The target is a DUF6950 domain-containing protein from Labrys, possibly just one domain of it. The binder was a 121-residue nanobody, numbered sequentially along its chain.

Target sequence: MTRLEGWESALFEALAPHMAAPFAWGASDCFLMAMDAMRAVTGEDPYGEHRGRYKTAAGAMKRIRGKGFRDLEGAMDAICERVIPSLARRGDIVSLMADDGIALGVVVGDGILCKAPAGIQINPLWTALHAWRVG

Starting nanobody: EVQLVESGGGTVQPGGSLRLSCEVSGTFFRAFLMGWDRQAPGKQRELVATILSDGTTYYADSVKGRFAISRDKDKNTVYLEMNNLKPEDTAVYYCDVFALHSTNYVLSRSWGQGTQVTVSS

Structure prediction before any mutation:
Amino acid sequence: MTRLEGWESALFEALAPHMAAPFAWGASDCFLMAMDAMRAVTGEDPYGEHRGRYKTAAGAMKRIRGKGFRDLEGAMDAICERVIPSLARRGDIVSLMADDGIALGVVVGDGILCKAPAGIQINPLWTALHAWRVG
Amino acid sequence: EVQLVESGGGTVQPGGSLRLSCEVSGTFFRAFLMGWDRQAPGKQRELVATILSDGTTYYADSVKGRFAISRDKDKNTVYLEMNNLKPEDTAVYYCDVFALHSTNYVLSRSWGQGTQVTVSS
Repeated sequence: MTRLEGWESALFEALAPHMAAPFAWGASDCFLMAMDAMRAVTGEDPYGEHRGRYKTAAGAMKRIRGKGFRDLEGAMDAICERVIPSLARRGDIVSLMADDGIALGVVVGDGILCKAPAGIQINPLWTALHAWRVG
Repeated sequence: EVQLVESGGGTVQPGGSLRLSCEVSGTFFRAFLMGWDRQAPGKQRELVATILSDGTTYYADSVKGRFAISRDKDKNTVYLEMNNLKPEDTAVYYCDVFALHSTNYVLSRSWGQGTQVTVSS
């Protein structure tokens, strides 16, 4: 993947609806926010078929496992190379531990933007468990 | 740095109306997304309404049709008009702002101190 011209502003325009809208599985959750960010940065949308196709956490995990992945990190490993978390940069995707398990987040400046049922949070970069290079 | 001042809270009877205001100030920034959250005693904070810089709005299902969010771009002020208030709307209401510092694309989030809204007979 290669980053598009003007990806910086495109990233935040793609994140805005997720930041504004309530949490909703299959419409605005941590996975879809990360995928919309990837599409904005690179133009690639490898998991786009899943938008609107699940309505619960269990439904989300069923789709991931139906594709042969153990978890969200496995899905990321299939499409992006890992980087050391301290080398993650704006627009990269990371994993982190949330209250209900592993979640994905998007690096935004000095923090990680996360979308959880409790709402949007910006977590410190040091909370990243694994990181994937986007573009 | 972003600073927020909420006002307009108070006590009203069921069916009443209130208008909340949040004035945003501080170091130069673009207010990317503005909105309101609320937290009732013993409950989790929940999203109430948001408005993007282009005027697009979002509402929690529990307040749709009763609450209206708006902003004044010239004054960096966001408003929440609350109509047909119910006891379950009783909460501390927080102004919630995401600011984008365009020179380095750093995103920051700020909440105000909150303003109490009480709906009781």

The site combined a helical stretch of the target, including Phe12, Ala16, Met19 and Ala20, with loop residues such as Pro22 and Arg90 and the strand carrying Ile120 and Ile122. All structures and outcomes here were computed, and none was measured in an assay.

## Step 1: L52T, T56E, Y105L

With L52T, T56E and Y105L, the nanobody was predicted to bind more loosely than the starting design. Binder Leu52 had rested on target Ala16 and Ala20, Tyr105 had covered target Glu8, Ser9, Phe12 and Arg90, and Thr56 had no stable partner. The variant could not be placed reliably, leaving the cause unclear.

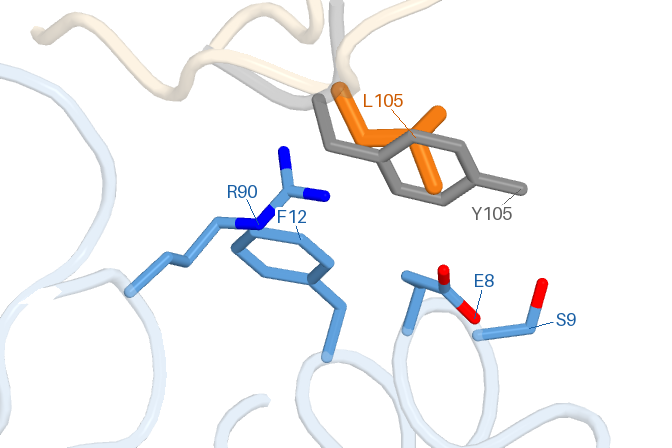
Y105L with target Glu8, Ser9, Phe12 and Arg90, showing the old side chain in gray, the new in orange and the target in blue. In every panel, a dashed line is a polar contact in that particular model; the discussion ignores those that don't recur across predictions.

## Step 2: T56E

Carrying T56E alone, the binder underperformed the starting design in predicted binding, and its position was uncertain. The mutation added a negative charge to CDR2, but Thr56 had made no lasting target contact, so the contacts offered no explanation.

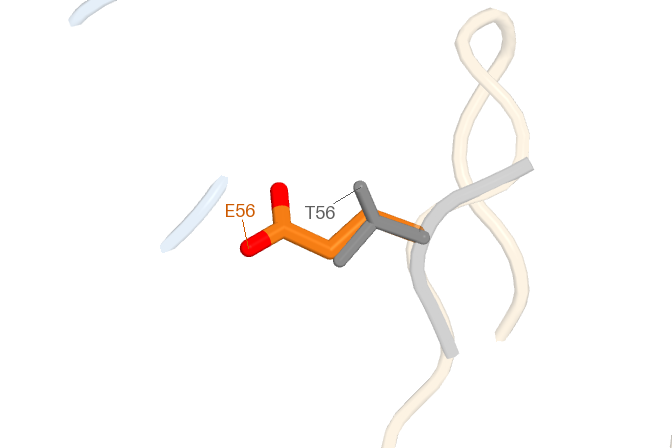
T56E, with the variant laid onto the earlier pose and no target residue close enough to draw.

## Step 3: L33M, L52F, L100F, L107I

Predicted affinity after L33M, L52F, L100F and L107I stood far below that of the starting design. All four binder leucines had touched the target's helical stretch, with Leu107 bridging Phe12, Met19, Val108 and Ile122. No dependable pose emerged. The replacements were all hydrophobic, which suggested that shape mattered too.

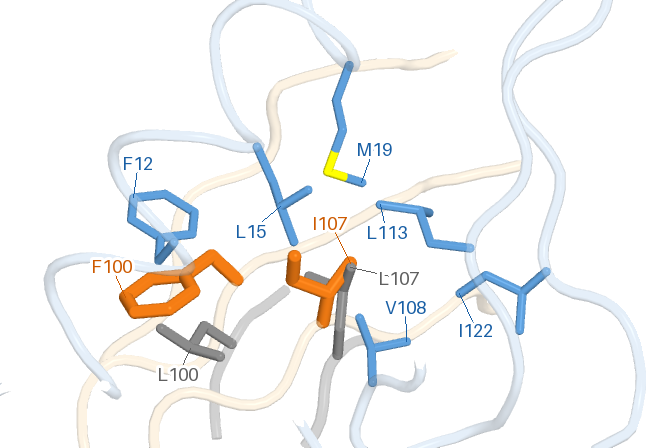
L107I and L100F near target Phe12, Met19, Val108 and Ile122.

## Step 4: L33V, T56E, Y105L

Under L33V, T56E and Y105L, the modelled interface became far stronger, and this design became the running best. In CDR1, the shorter Val33 kept leucine's contacts with target Met19 and Ala20. In CDR3, Leu105 only grazed target Phe12 and Arg90, while Glu56 found no steady partner. Since T56E alone had hurt, the smaller side chains at 33 or 105 may have eased the fit, but neither was tested separately.

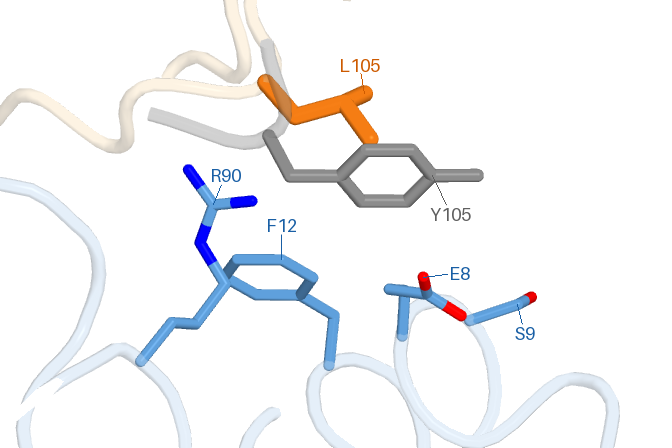
Y105L beside target Glu8, Ser9, Phe12 and Arg90.

## Step 5: V33A

V33A was predicted to loosen binding greatly relative to the running best. Binder Val33 had sat against target Met19 and Ala20, whereas the alanine variant had no trustworthy placement. A lone methyl group was probably too small to fill that space.

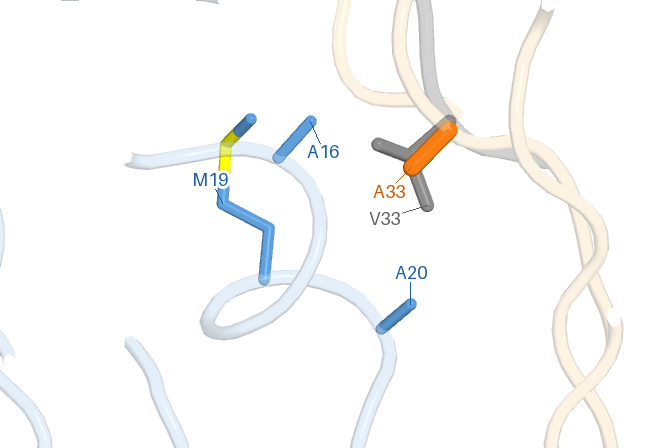
V33A next to target Ala16, Met19 and Ala20.

## Step 6: V33L, L52F, F98D, L107S

The binder carrying V33L, L52F, F98D and L107S fell far short of the running best in predicted binding. It adopted a different pose: binder residues 33 and 52 left the Ala20 region, with Leu33 meeting target Arg65 and Phe52 meeting Met61, Lys62 and Arg65.

Binder Phe98 and Leu107 had covered a greasy patch around target Met19 and Ile122, but Asp98 and Ser107 made no consistent contacts. Polar side chains plausibly suited that patch poorly, although all four mutations came together.

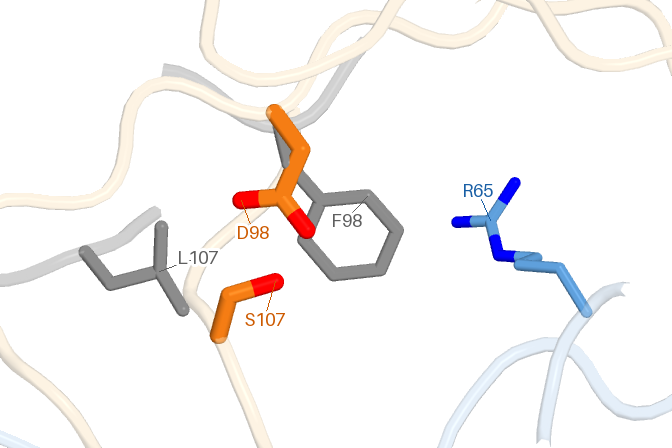
L107S and F98D with target Arg65, the old binder laid onto the new pose.

## Step 7: R109H

Computed affinity after R109H stood below that of the running best. Arg109 in CDR3 had hydrogen-bonded to the backbone of target Ile120, while histidine simply leaned on Ile122. The shorter side chain likely could not reach the same backbone partner.

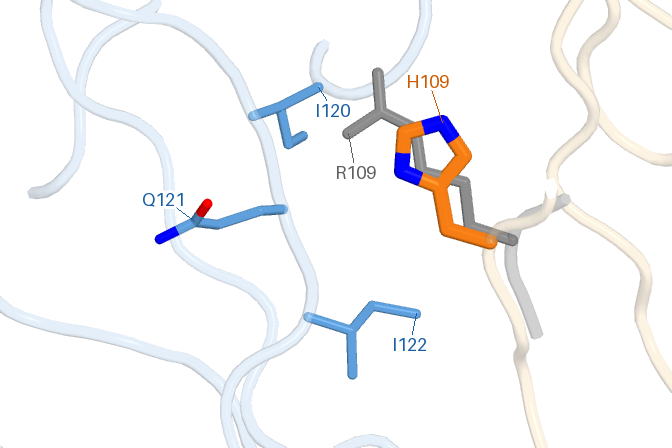
R109H alongside target Ile120, Gln121 and Ile122.

## Step 8: Y58M

Under Y58M, the predicted interface became much weaker. Methionine touched target Ala20 and Ala21, just as this CDR2 tyrosine had, so the contacts alone did not explain the drop. A rigid, flat ring may cover these small residues better than a flexible chain.

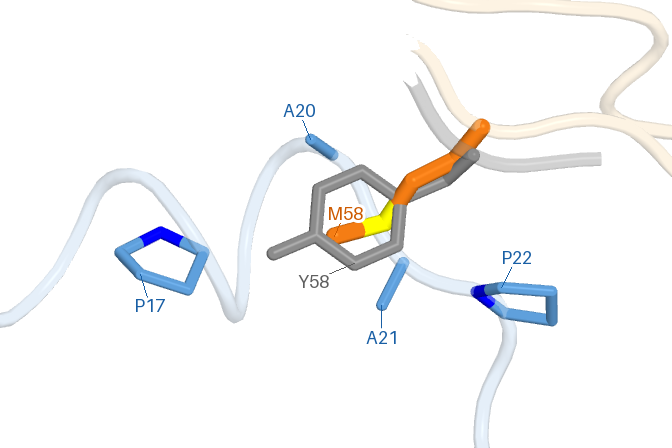
Y58M near target Pro17, Ala20, Ala21 and Pro22.

## Step 9: N104T

With N104T, the nanobody was predicted to bind more tightly, and the mutation was carried forward. Binder residue 104 hydrogen-bonded to target Arg90 through its backbone both before and after. No new contact accounted for the gain, though branched threonine might have steadied CDR3.

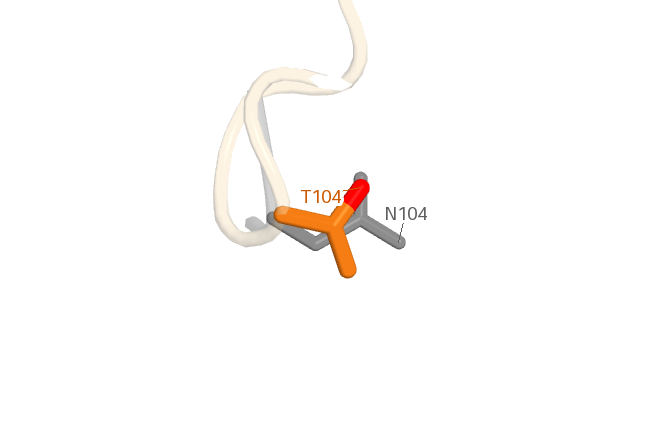
N104T, with no target residue near enough to be drawn.

## Step 10: F32Y, Y58Q, L100H

Carrying F32Y, Y58Q and L100H, the binder badly underperformed the running best in the prediction. Binder Tyr32 kept target Phe12 but lost Ala16 and Met19. Gln58 retained only Ala21 from the Ala20–Pro22 stretch that tyrosine had covered, and His100 still touched Phe12.

Elsewhere, binder Phe98 lost target Ile122. Binder Leu47 and Leu105 gained target Pro22 and Glu8, respectively, and Leu107 formed a backbone hydrogen bond with target Val108. These gains apparently could not offset adding three polar groups to a nonpolar face.

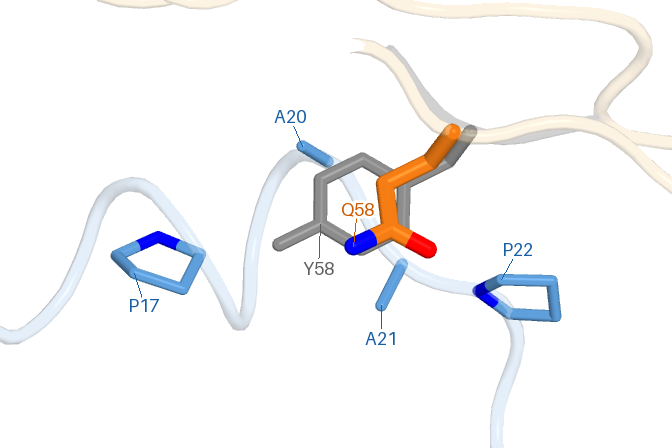
Y58Q against target Pro17, Ala20, Ala21 and Pro22.

## Step 11: A31I, F32L

Predicted affinity after A31I and F32L stood above that of the running best, and both were kept. Binder residue 31 had no steady target contact in either form. Leu32 held target Phe12 and Met19 but gave up Ala16, and binder Phe98 lost target Ile122. Fewer contacts did not explain the improvement; leucine may have fitted more comfortably, or isoleucine may have shaped CDR1.

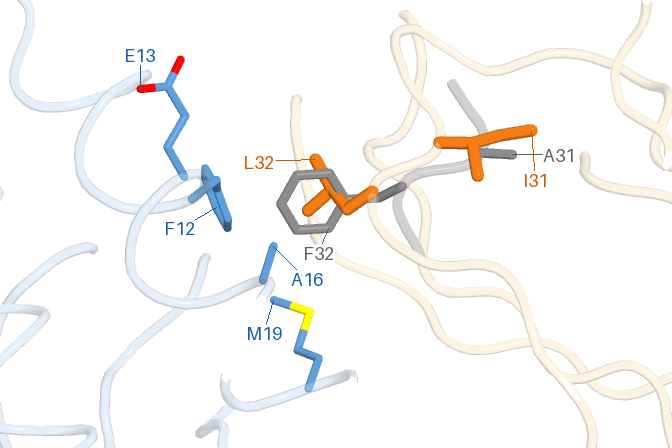
F32L and A31I near target Phe12, Glu13, Ala16 and Met19.

## Step 12: T50D, F98V, L107T

Under T50D, F98V and L107T, the modelled interface became far weaker, with no reliable pose. Thr50 in CDR2 had donated a hydrogen bond to the backbone of target Ala20, something a charged aspartate side chain cannot do. The other two mutations shrank the binder's hydrophobic cover over target Met19. Any of the three could have contributed.

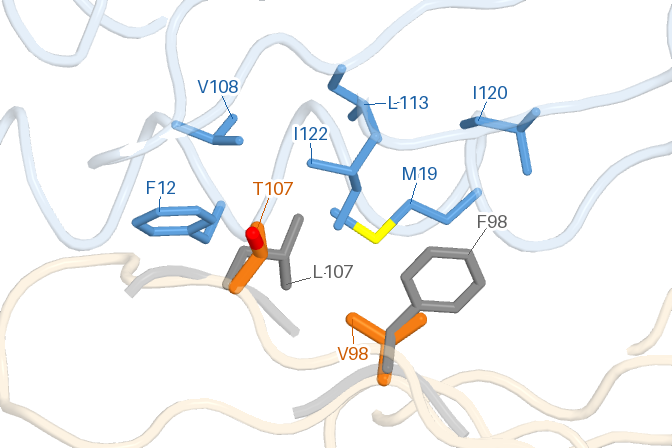
L107T and F98V near target Phe12, Met19, Val108 and Ile122, with the variant laid onto the earlier pose.

## Step 13: Y58V, L107I

With Y58V and L107I, the nanobody was expected to bind more loosely than the running best. Binder Val58 just brushed target Ala20, Ala21 and Pro22. Ile107 kept target Met19 and Val108 but lost Phe12 and Ile122. Binder Leu105 picked up target Trp7, Leu11 and Phe12, seemingly too little to make up for the reduced coverage.

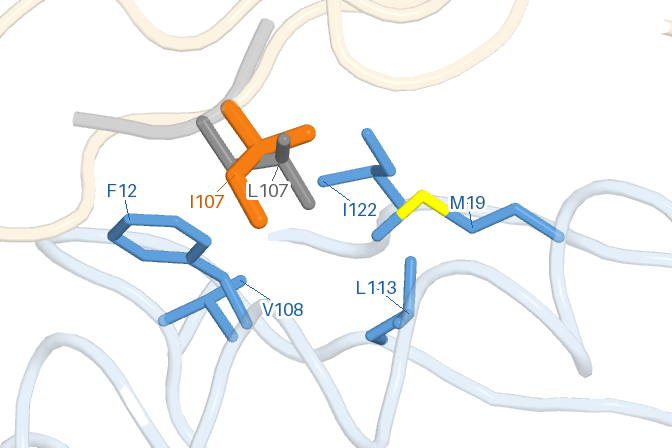
L107I among target Phe12, Met19, Val108, Leu113 and Ile122.

## Step 14: F28G, T103R, V106I, S108R

The binder carrying F28G, T103R, V106I and S108R outperformed the running best in predicted binding and replaced it. Binder Ser108 had only skimmed target Ile122, whereas Arg108 formed a salt bridge with target Asp110. Binder Val106 had rested on Asp110, while Ile106 lightly touched it and target Arg90 and Val108. Positions 28 and 103 had no stable contacts before or after. The new charge pair was a plausible reason for the gain, but it was never isolated.

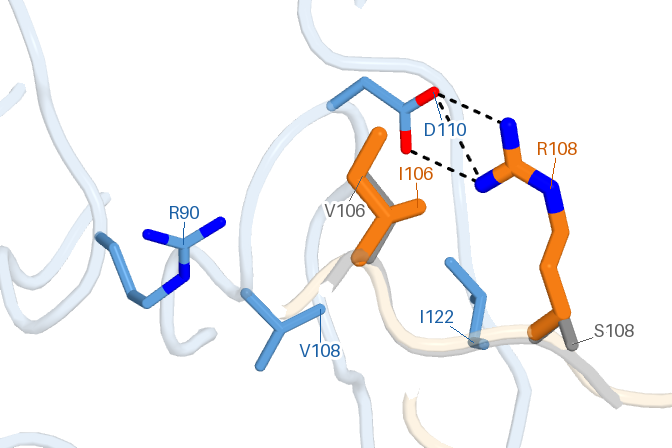
V106I and S108R with target Arg90, Val108, Asp110 and Ile122.

## Step 15: F98V

Computed affinity after F98V stood below that of the running best. Phe98 in CDR3 had spanned target Met19 and Ile120, but valine reached only Met19. Binder Arg109 gained packing against Ile120, while Val33 lost target Ala16. Valine was probably too short to bridge helix and strand.

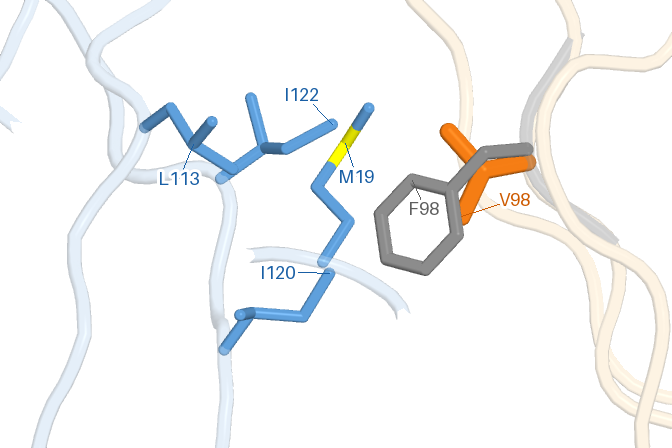
F98V beside target Met19, Leu113, Ile120 and Ile122.

## The final design

The best design came from step 14 and carried F28G, A31I, F32L, L33V, T56E, T103R, N104T, Y105L, V106I and S108R. It was predicted to bind far better than the start, with a confidently modelled interface.

Final nanobody: EVQLVESGGGTVQPGGSLRLSCEVSGTGFRILVMGWDRQAPGKQRELVATILSDGETYYADSVKGRFAISRDKDKNTVYLEMNNLKPEDTAVYYCDVFALHSRTLILRRSWGQGTQVTVSS

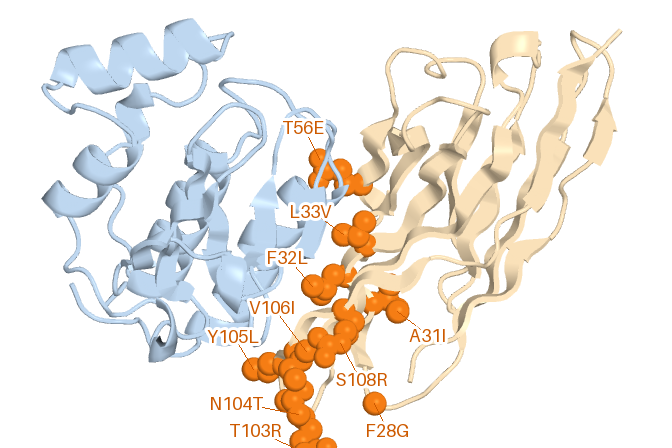
The whole final complex, with the target in pale blue, the binder in pale orange and side chains that differ from the start as orange spheres.

## What this target wants

The predictions favored closely fitted hydrophobic side chains around target Phe12, Met19 and Ala20. On the binder, that meant compact valine at 33, leucines at 32, 52, 100 and 107, and a phenylalanine at 98 long enough to reach target Ile120. They also favored an aromatic Tyr58 over target Ala20 to Pro22.

Polar contacts completed the favored interface. Binder Thr50 and Arg109 hydrogen-bonded to the backbones of target Ala20 and Ile120, the backbones of binder Thr104 and Leu105 engaged target Arg90, and binder Arg108 paired with target Asp110.

The clearest things to avoid, by these predictions, were alanine at 33, methionine at 58, valine at 98 and histidine at 109. Polar replacements across the hydrophobic face also fared poorly, though they were only tested in combination.